The target, an ArsR-family helix-turn-helix transcriptional regulator from Geobacteraceae, has the sequence: MEKIAVVFQSLDDVTRLRILALLLKESELCVCDLVAVLQLPQSTVSRHLSLLKNSGWLTDRRHGLWIYYSINRSLAPVQQFLVPVLVNFVSSSQTAKDDLDRLENLSRGNCCA

The starting binder is a nanobody, numbered here sequentially rather than by an antibody scheme: QVQLVESGGGLVQAGGSLRLSCAASGNISSIASMGWYRQTPGSQRELVATILRLFGDFAGNTNYVDSVKGRFTISGDNAKNTVYLQMSSLKPEDTAVYYCNLWQPSPDGLGLDYYWGQGTQVTVSS

A model of the two together, with the target as the first chain:
């Protein structure tokens, strides 16, 4: 029961939902791209990324000096069943569409190249 | 929209192996849940195994009912949009109709779409 509560607590935040919506559309993104798209301070974005990693939603990898985040390929069962729900209801929201538009208008990978 | 075609069922002796296939065609989302359910007469369908498709790829994200853990393996072939259930160490209790399932976000964002195959009979003799 406690593990399920942690999963739902990880989703109780607009910024974390925006991050998940972006990473359910793009296979991976670096912190710089996320900061530019979300239009939030880097320290705020990094804190939310850490929370999503610690709750099992995200994994990271280092490539050179940069850290890239992606959806975990070893999600807990409750998370696996939530993915299509998040895609249907969160990624289709106007906020998520606006975020994706900003991502498409950026030269991706420039700050993390 | 989406069609699911199961194959690979049949009669097998206890302790034997069988491989089910479910070929999906149509408008399949890059993010979807696919899996296998089974049903005996007079009972509800029981989840057997699921696999999550992420960005068109079947990898890593599997789930099993406890009674089949260690005996059944779900996997997918990305190029063929096909999911497999490798069943080993089969028991008479595994006798059922096995149904392939796919559920995915609807294209219009108004909910989730669910699709079922026709079912394939698996019979395990003692």
């Amino acid at each position: 029961m406690e593990k399920i509560a942690v999963v739902f607590q990880s989703l109780d935040d607009v910024t974390r939902l925006r991050i998940l919506a972006l990473l359910l559309k793009e296979s991976e993104l670096c912190v710089c791209d996320l900061v530019a798209v979300l239009q939030l301070p880097q320290s705020t974005v990094s804190r939310h990324l850490s929370l999503l990693k610690n709750s099992g939603w995200l994994t990271d990898r280092r490539h050179g000096l940069w850290i890239y985040y992606s959806i975990n390929r070893s999600l807990a069962p409750v998370q696996q069943f939530l993915v299509p729900v998040l895609v249907n209801f969160v990624s289709s929201s106007q906020t998520a569409k606006d975020d994706l538009d900003r991502l498409e208008n950026l030269s991706r990978g420039n700050c993390c190249a | 929209q989406v069609q699911l075609v199961e194959s690979g069922g049949g009669l097998v002796q206890a302790g034997g192996s069988l491989r089910l296939s479910c070929a999906a065609s149509g408008n399949i989302s890059s993010i979807a849940s696919m899996g296998w359910y089974r049903q005996t007469p007079g009972s509800q369908r029981e989840l057997v195994a699921t696999i999550l498709r992420l960005f068109g790829d079947f990898a890593g994200n599997t789930n099993y009912v406890d009674s089949v853990k260690g005996r059944f393996t779900i996997s997918g072939d990305n190029a063929k949009n096909t999911v497999y259930l490798q069943m080993s160490s089969l028991k008479p209790e595994d006798t059922a109709v096995y149904y392939c399932n796919l559920w995915q976000p609807s294209p219009d964002g108004l909910g989730l779409d669910y699709y079922w195959g026709q079912g394939t009979q698996v019979t395990v003799s003692s």

The site comprises the target's Leu24 to Ser27, a strand and loop around Arg73, and a helical face running from Pro77 through Asn88. The binder's Ile31 (CDR1) and Phe55 (CDR2) cover the first segment, its Leu54, Asp57 and framework Asn61 meet the second, and its Leu52 and CDR3 lie along the third. All structures and effects on binding described here are computed, and however plausible, none has been measured.

The first round applies Phe55Tyr+Gly111Tyr+Asp113Tyr to the starting design. Phe55 rests against target Leu24 to Ser27, the backbone of Gly111 hydrogen-bonds to target Asn88, and Asp113 has no steady partner. By the score, the variant is far inferior. It cannot be placed reliably on the target, so no contacts explain the loss.

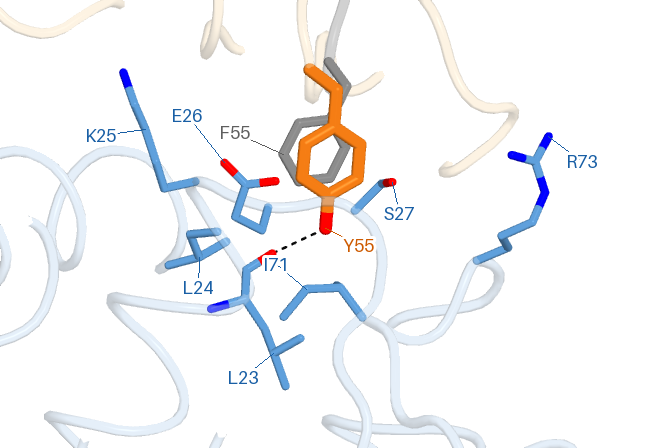
Phe55Tyr beside target Leu23 to Ser27, with the old side chain gray, the new one orange and target residues blue. Throughout, dashed lines are the polar contacts of just the one model drawn; the text goes by what most predictions agree on, which may be fewer bonds.

Round two tries Leu54Met+Phe55Ile+Ser106Pro. Leu54 lies against target Ile71 and Arg73, next to Phe55 on its patch, while Ser106 grazes target Asn88. The result is inferior by the score, and its binding mode is uncertain. Losing the flat ring at 55 may matter, as may a proline that constrains CDR3.

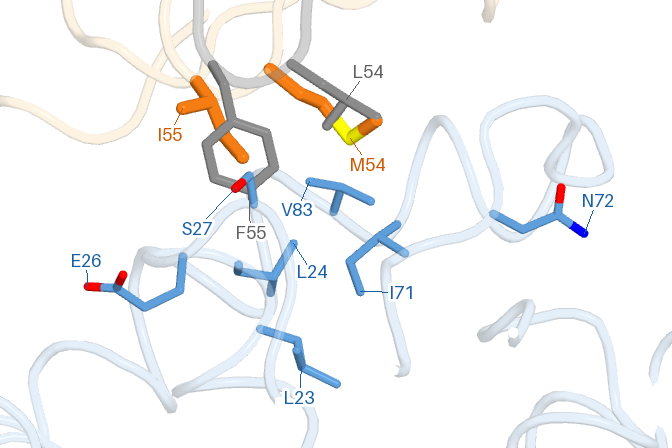
Phe55Ile and Leu54Met near target Leu24, Glu26, Ser27 and Ile71.

Ile31Leu+Phe55Thr+Asp57Asn, in round three, alters that ring again, along with an isoleucine touching target Leu24 and Val87 and an aspartate salt-bridged to target Arg73. The score rates it far inferior. No dependable pose emerges, perhaps because a broad nonpolar surface and a charge are removed together.

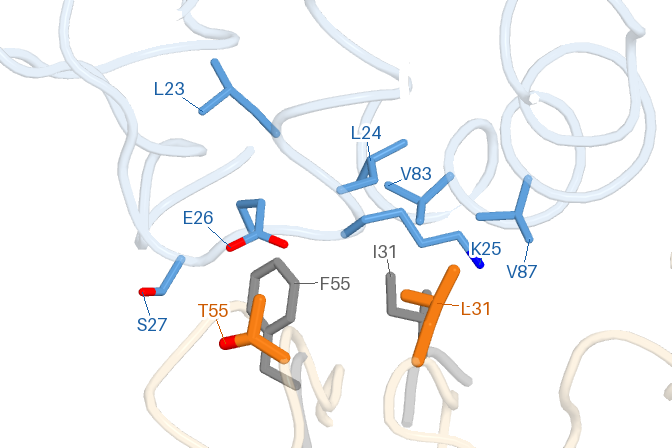
Phe55Thr and Ile31Leu with target Leu23 to Ser27, Val83 and Val87.

In round four, Leu54Asn+Asp57Gly+Gly109Leu replaces two partners of target Arg73 and a glycine that brushes target Asn88. This design is far inferior by the score and has no trustworthy placement. A less hydrophobic, more flexible CDR2 is one possible cause.

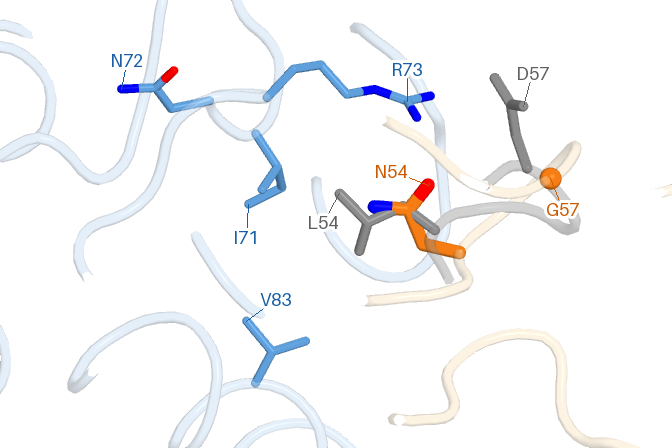
Leu54Asn and Asp57Gly, laid onto the earlier design's pose, near target Ile71, Asn72, Arg73 and Val83.

Round five brings Leu52Phe+Asp57Pro+Gly111Arg, at positions that contact target Val83, Arg73 and Asn88, respectively. It proves far inferior by the score, with the interface unresolved. Proline cannot form the aspartate's salt bridge, and phenylalanine may be too large for position 52.

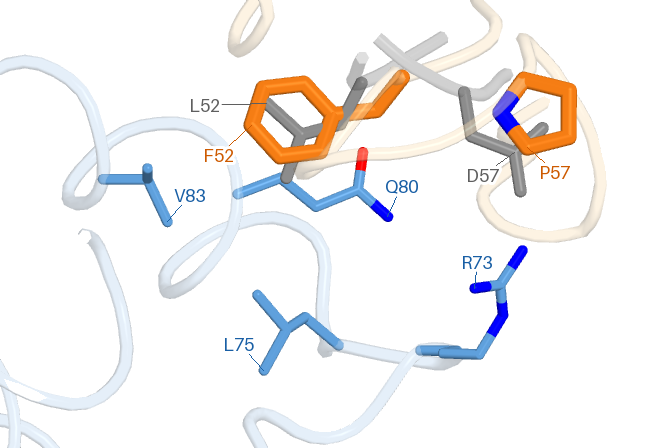
Leu52Phe and Asp57Pro among target Arg73, Leu75, Gln80 and Val83.

The sixth round, Ile31Trp+Gly111Phe, enlarges both the residue beside target Leu24 and Val87 and the glycine bonded to target Asn88. The score puts the pair far inferior to the start. Without a credible pose, it is unclear whether either ring is at fault or only their combination in this sequence.

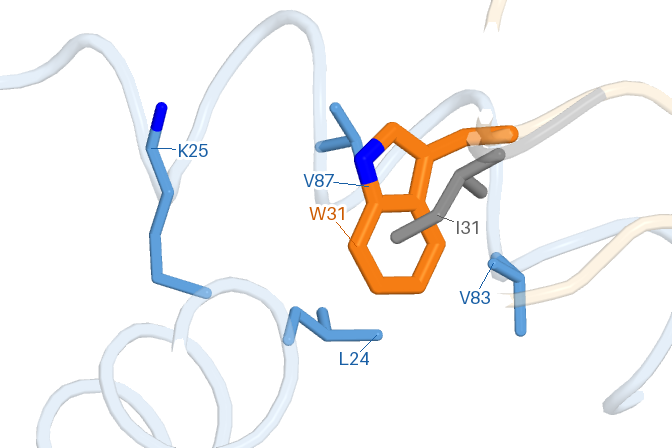
Ile31Trp with target Leu24, Lys25, Val83 and Val87.

Round seven introduces Thr50Asn+Leu52Tyr+Pro105Ser. Thr50 only just reaches target Phe81, Leu52 sits on target Val83, and Pro105 nestles against target Pro84, Val87 and Asn88. The variant is far inferior by the score and cannot be positioned with confidence. A second loss with a ring at 52 suggests limited room there, though the other mutations could equally be responsible.

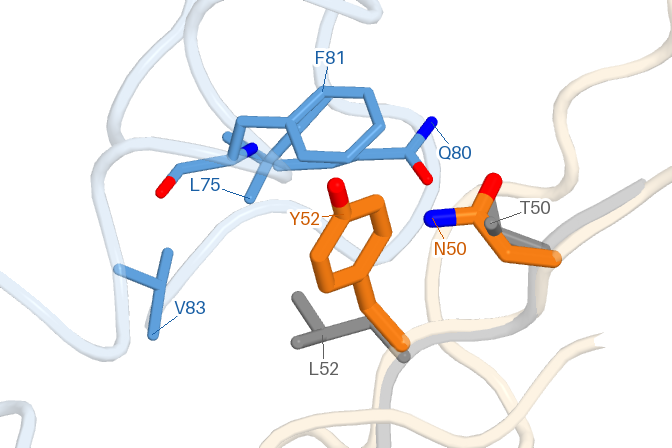
Leu52Tyr and Thr50Asn, laid onto the earlier design's pose, near target Leu75, Gln80, Phe81 and Val83.

Still working from the starting design, round eight makes Ser33Leu+Phe55Tyr+Gly111Phe. Ser33 has no steady contact, Phe55 covers target Leu24 to Ser27, and Gly111 bonds to target Asn88. Far superior by the score, this becomes the best design so far. Leu33 now rests on target Gln80 and Phe81, Tyr55 keeps the ring's contacts while adding a hydrogen bond to the backbone of target Leu23, and Phe111 retains the backbone bond. The binder's Thr50 and Asn61 gain hydrogen bonds to target Gln80, although Asp57 loses its salt bridge and Asn61 gives up bonds to the backbone of target Arg73 and Leu75. Since Tyr55 and Phe111 each appear in earlier losses, new hydrophobic burial by Leu33 is an attractive explanation, but no variant isolates it.

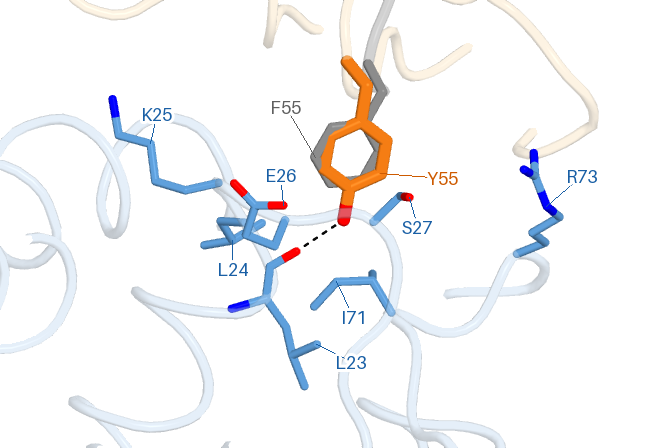
Phe55Tyr alongside target Leu23 to Ser27, Ile71 and Arg73.

Round nine adds Thr50Ile+Ser106Thr to this design, in which Thr50 bonds to target Gln80 and touches Phe81, and Ser106 skims target Asn88. The two designs are about level by the score, and the mutations are not kept. Ile50 trades its hydrogen bond for packing against target Pro77, Gln80 and Phe81, and Thr106 hydrogen-bonds to Asn88, while binder Trp103 stops packing against Phe81. Gains and losses appear to cancel.

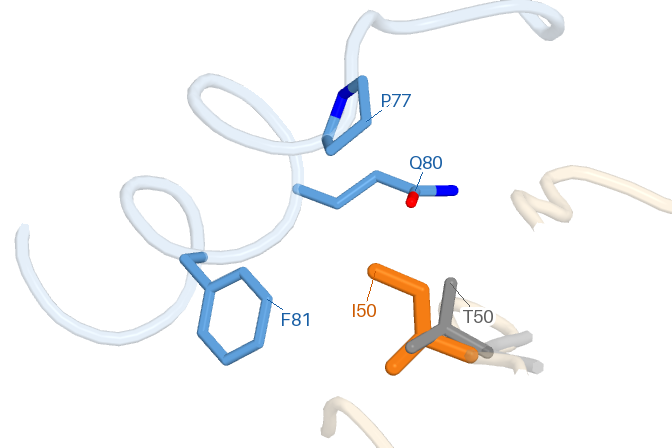
Thr50Ile next to target Pro77, Gln80 and Phe81.

Leu33Asn+Tyr55Asn+Trp103Gln follows in round ten. Leu33 and Trp103 both lean on target Phe81, the tryptophan also bonding to its backbone and touching target Pro84, while Tyr55 spans target Leu23 to Ser27. The outcome is far inferior by the score. No reliable complex is predicted, plausibly because polar amides cannot replace so much buried hydrophobic surface.

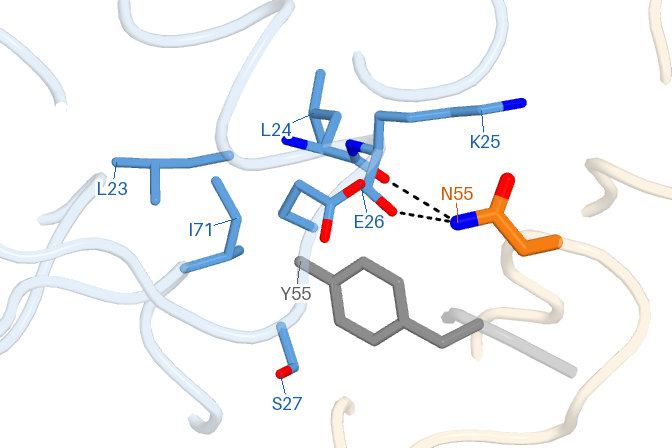
Tyr55Asn near target Leu23 to Ser27 and Ile71.

Round eleven, Leu33Thr+Tyr55Ile, replaces the leucine on target Gln80 and Phe81 and the tyrosine bonded to target Leu23. By the score it is far inferior, and its pose is undetermined. Both new side chains are shorter and branch near the backbone, so they may fail to reach the same surfaces.

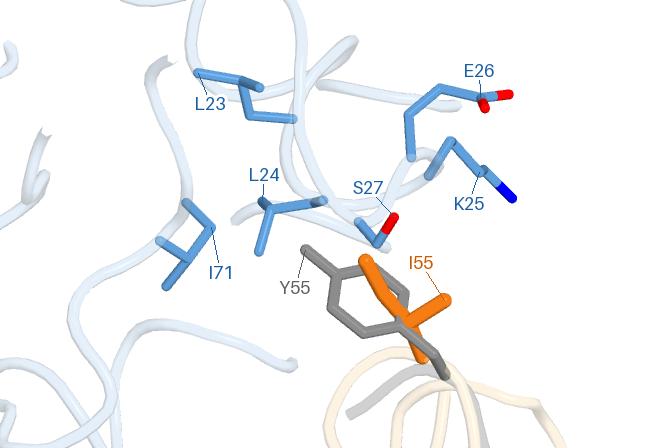
Tyr55Ile with target Leu23 to Ser27 and Ile71.

In round twelve, Tyr55Met+Gln104Val+Leu110Arg changes the same tyrosine and two peripheral residues, Gln104 near target Pro84 and Leu110 near target Asn88 and Phe89. The score finds it far inferior. Met55 still touches target Lys25 to Ser27 but loses Leu24 and the bond to Leu23, and binder Ile31 also leaves Leu24. Val104 has no steady contact and Arg110 stays marginal, so the poorer coverage around target Leu24 is the likeliest cause.

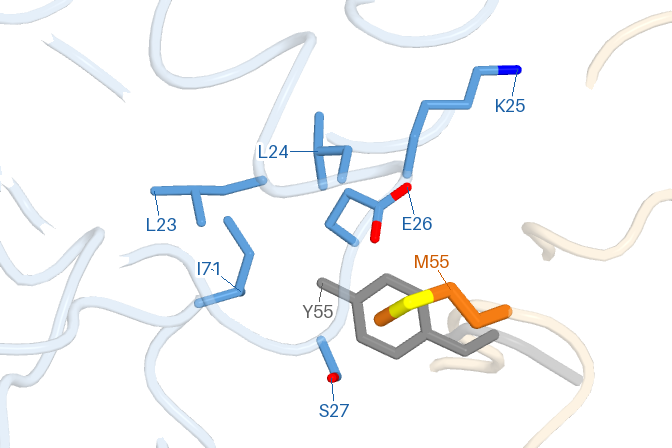
Tyr55Met beside target Leu23 to Ser27 and Ile71.

Round thirteen tests Ala59Asp+Leu110Lys. Ala59 hydrogen-bonds through its backbone to target Arg73, and Leu110 lightly touches target Asn88 and Phe89. The variant is superior by the score, and both mutations are carried forward. Asp59 keeps the backbone bond and adds a salt bridge to Arg73, whereas Lys110 remains at the rim. The gain probably comes from giving the arginine a negative partner again, after its separation from binder Asp57.

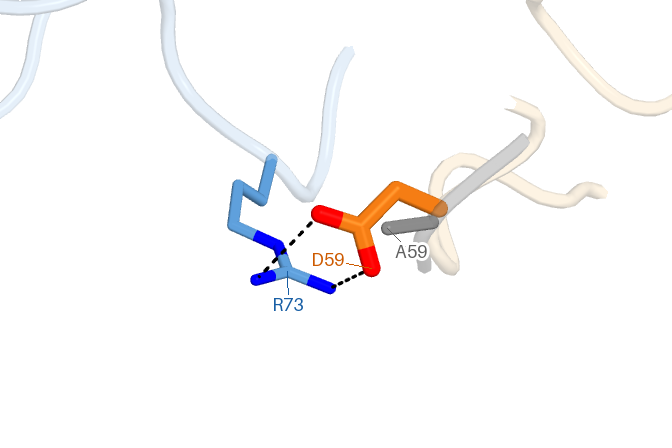
Ala59Asp and target Arg73.

The fourteenth round makes Ile31Trp+Asp108Ser+Gly109Met. Ile31 contacts target Leu24 and Val87, Asp108 has no regular partner, and Gly109 scarcely meets target Asn88. Superior by the score, this is now the best design so far. Trp31 extends the packing to target Lys25 and Val83 and hydrogen-bonds to the backbone of Leu24. Met109 lies across target Val87, Asn88 and Ser92, while Ser108 stays out of steady contact. Either larger side chain could account for the gain by burying more surface. The design now holds both mutations of round six, which suggests that their effect depends on the surrounding sequence.

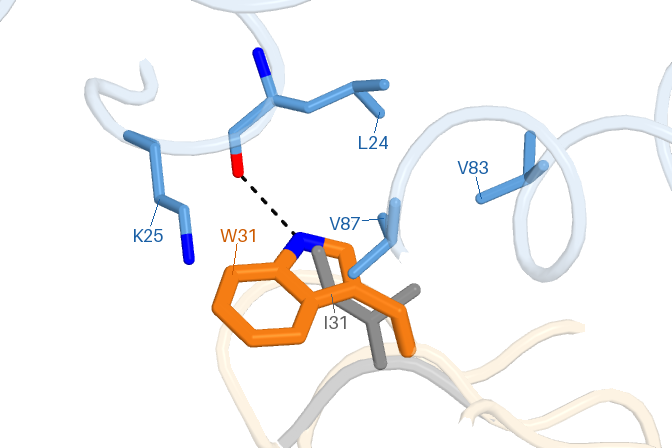
Ile31Trp among target Leu24, Lys25, Val83 and Val87.

Round fifteen applies Tyr55Asp+Phe111Tyr. At this stage Tyr55 bonds to target Leu23 and covers Leu24, Glu26 and Ser27, while Phe111 merely grazes target Asn88. The result is far inferior by the score. Asp55 keeps only faint contact with target Leu24 and Lys25, although Tyr111 makes a backbone bond to Asn88. A short carboxylate presumably cannot fill the ring's place, and it may be repelled by target Glu26.

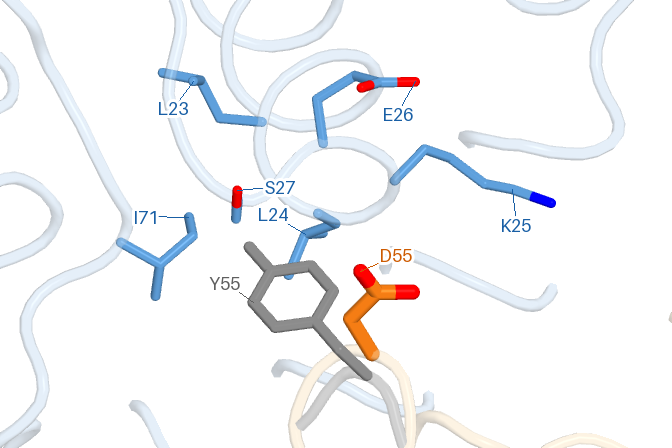
Tyr55Asp near target Leu23 to Ser27 and Ile71.

Round sixteen combines Leu33Met+Asp59Glu+Leu112Phe. Leu33 sits on target Gln80 and Phe81, Asp59 pairs with target Arg73, and Leu112 touches target Pro84, Val85 and Asn88. The score ranks the variant as inferior. Met33 preserves its contacts and Phe112 adds target Phe89, but Glu59 holds Arg73 only by a backbone bond, the salt bridge passing to binder Asp57. The binder's Thr50 and Asn61 also lose hydrogen bonding to target Gln80. These polar changes may outweigh the extra packing.

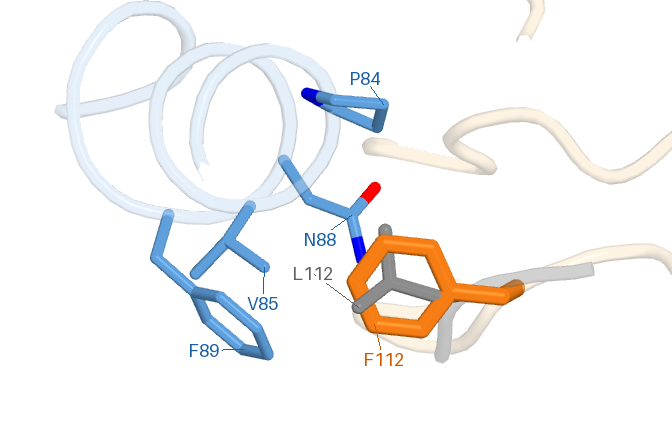
Leu112Phe with target Pro84, Val85, Asn88 and Phe89.

In round seventeen, Leu54Val+Asp59Glu+Pro105Thr alters that aspartate, a leucine now hardly touching target Ile71 and Val83, and the proline on target Pro84, Val87 and Asn88. It is inferior by the score. Val54 meets target Arg73, but Glu59 almost leaves it, and Thr105 gains a hydrogen bond to Asn88 while losing Pro84. Glutamate again makes no salt bridge, which suggests that length matters at 59 as well as charge.

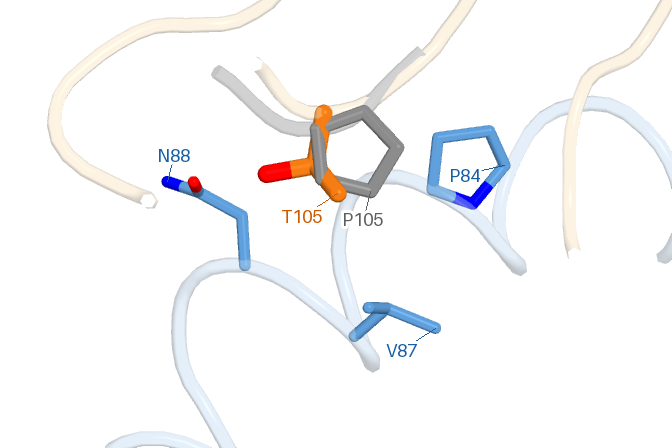
Pro105Thr beside target Pro84, Val87 and Asn88.

Round eighteen tries Asp59Asn+Phe111Leu+Leu112Gly, replacing the partner of target Arg73, the ring near target Asn88, and the leucine on target Pro84, Val85 and Asn88. By the score, the design comes out inferior. Neutral Asn59 makes only a backbone bond to Arg73, Leu111 reaches target Phe89, and Gly112 keeps just a trace of contact with Asn88. The missing charge and the missing side chain at 112 may both contribute.

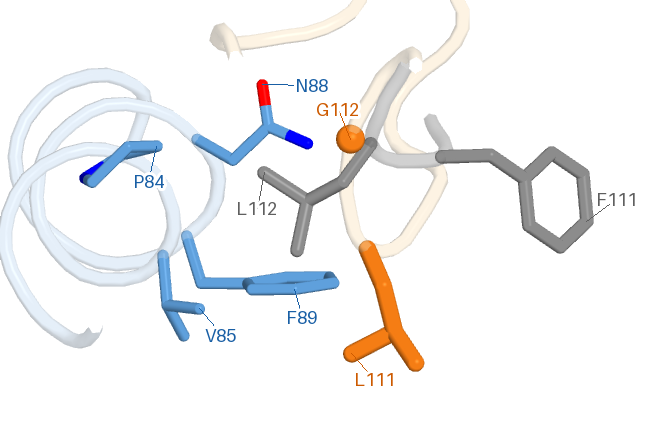
Leu112Gly and Phe111Leu near target Pro84, Val85, Asn88 and Phe89.

The best design overall is that of round fourteen, far superior to the start by the score and with a confidently predicted interface. It carries Ile31Trp+Ser33Leu+Phe55Tyr+Ala59Asp+Asp108Ser+Gly109Met+Leu110Lys+Gly111Phe, giving the sequence: QVQLVESGGGLVQAGGSLRLSCAASGNISSWALMGWYRQTPGSQRELVATILRLYGDFDGNTNYVDSVKGRFTISGDNAKNTVYLQMSSLKPEDTAVYYCNLWQPSPSMKFLDYYWGQGTQVTVSS

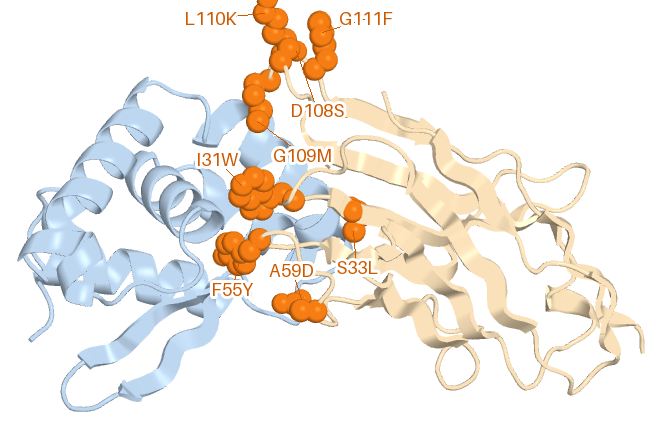
The whole final complex, with the target pale blue, the binder pale orange and side chains that differ from the start as orange spheres.

Against this target, the predictions favor aromatic residues that can also donate a hydrogen bond at binder positions 31 and 55, where tryptophan and tyrosine cover the Leu24 patch and bond to the target's backbone. Along the helical face they favor substantial nonpolar side chains: Leu33 and Trp103 around target Phe81, Leu52 on target Val83, and Pro105, Met109 and Leu112 around target Val87 and Asn88. The preferred polar anchors are aspartate at 59, opposite target Arg73, and Thr50, Asn61 and Asn63, which bond to target Gln80. Binder positions 108, 110 and 111 make little direct contact. Because the mutations always come in groups, each preference is an inference, but the predictions consistently disfavor designs with a nonaromatic residue at 55, an aromatic one at 52, asparagine or threonine at 33, or glutamate or asparagine in place of Asp59.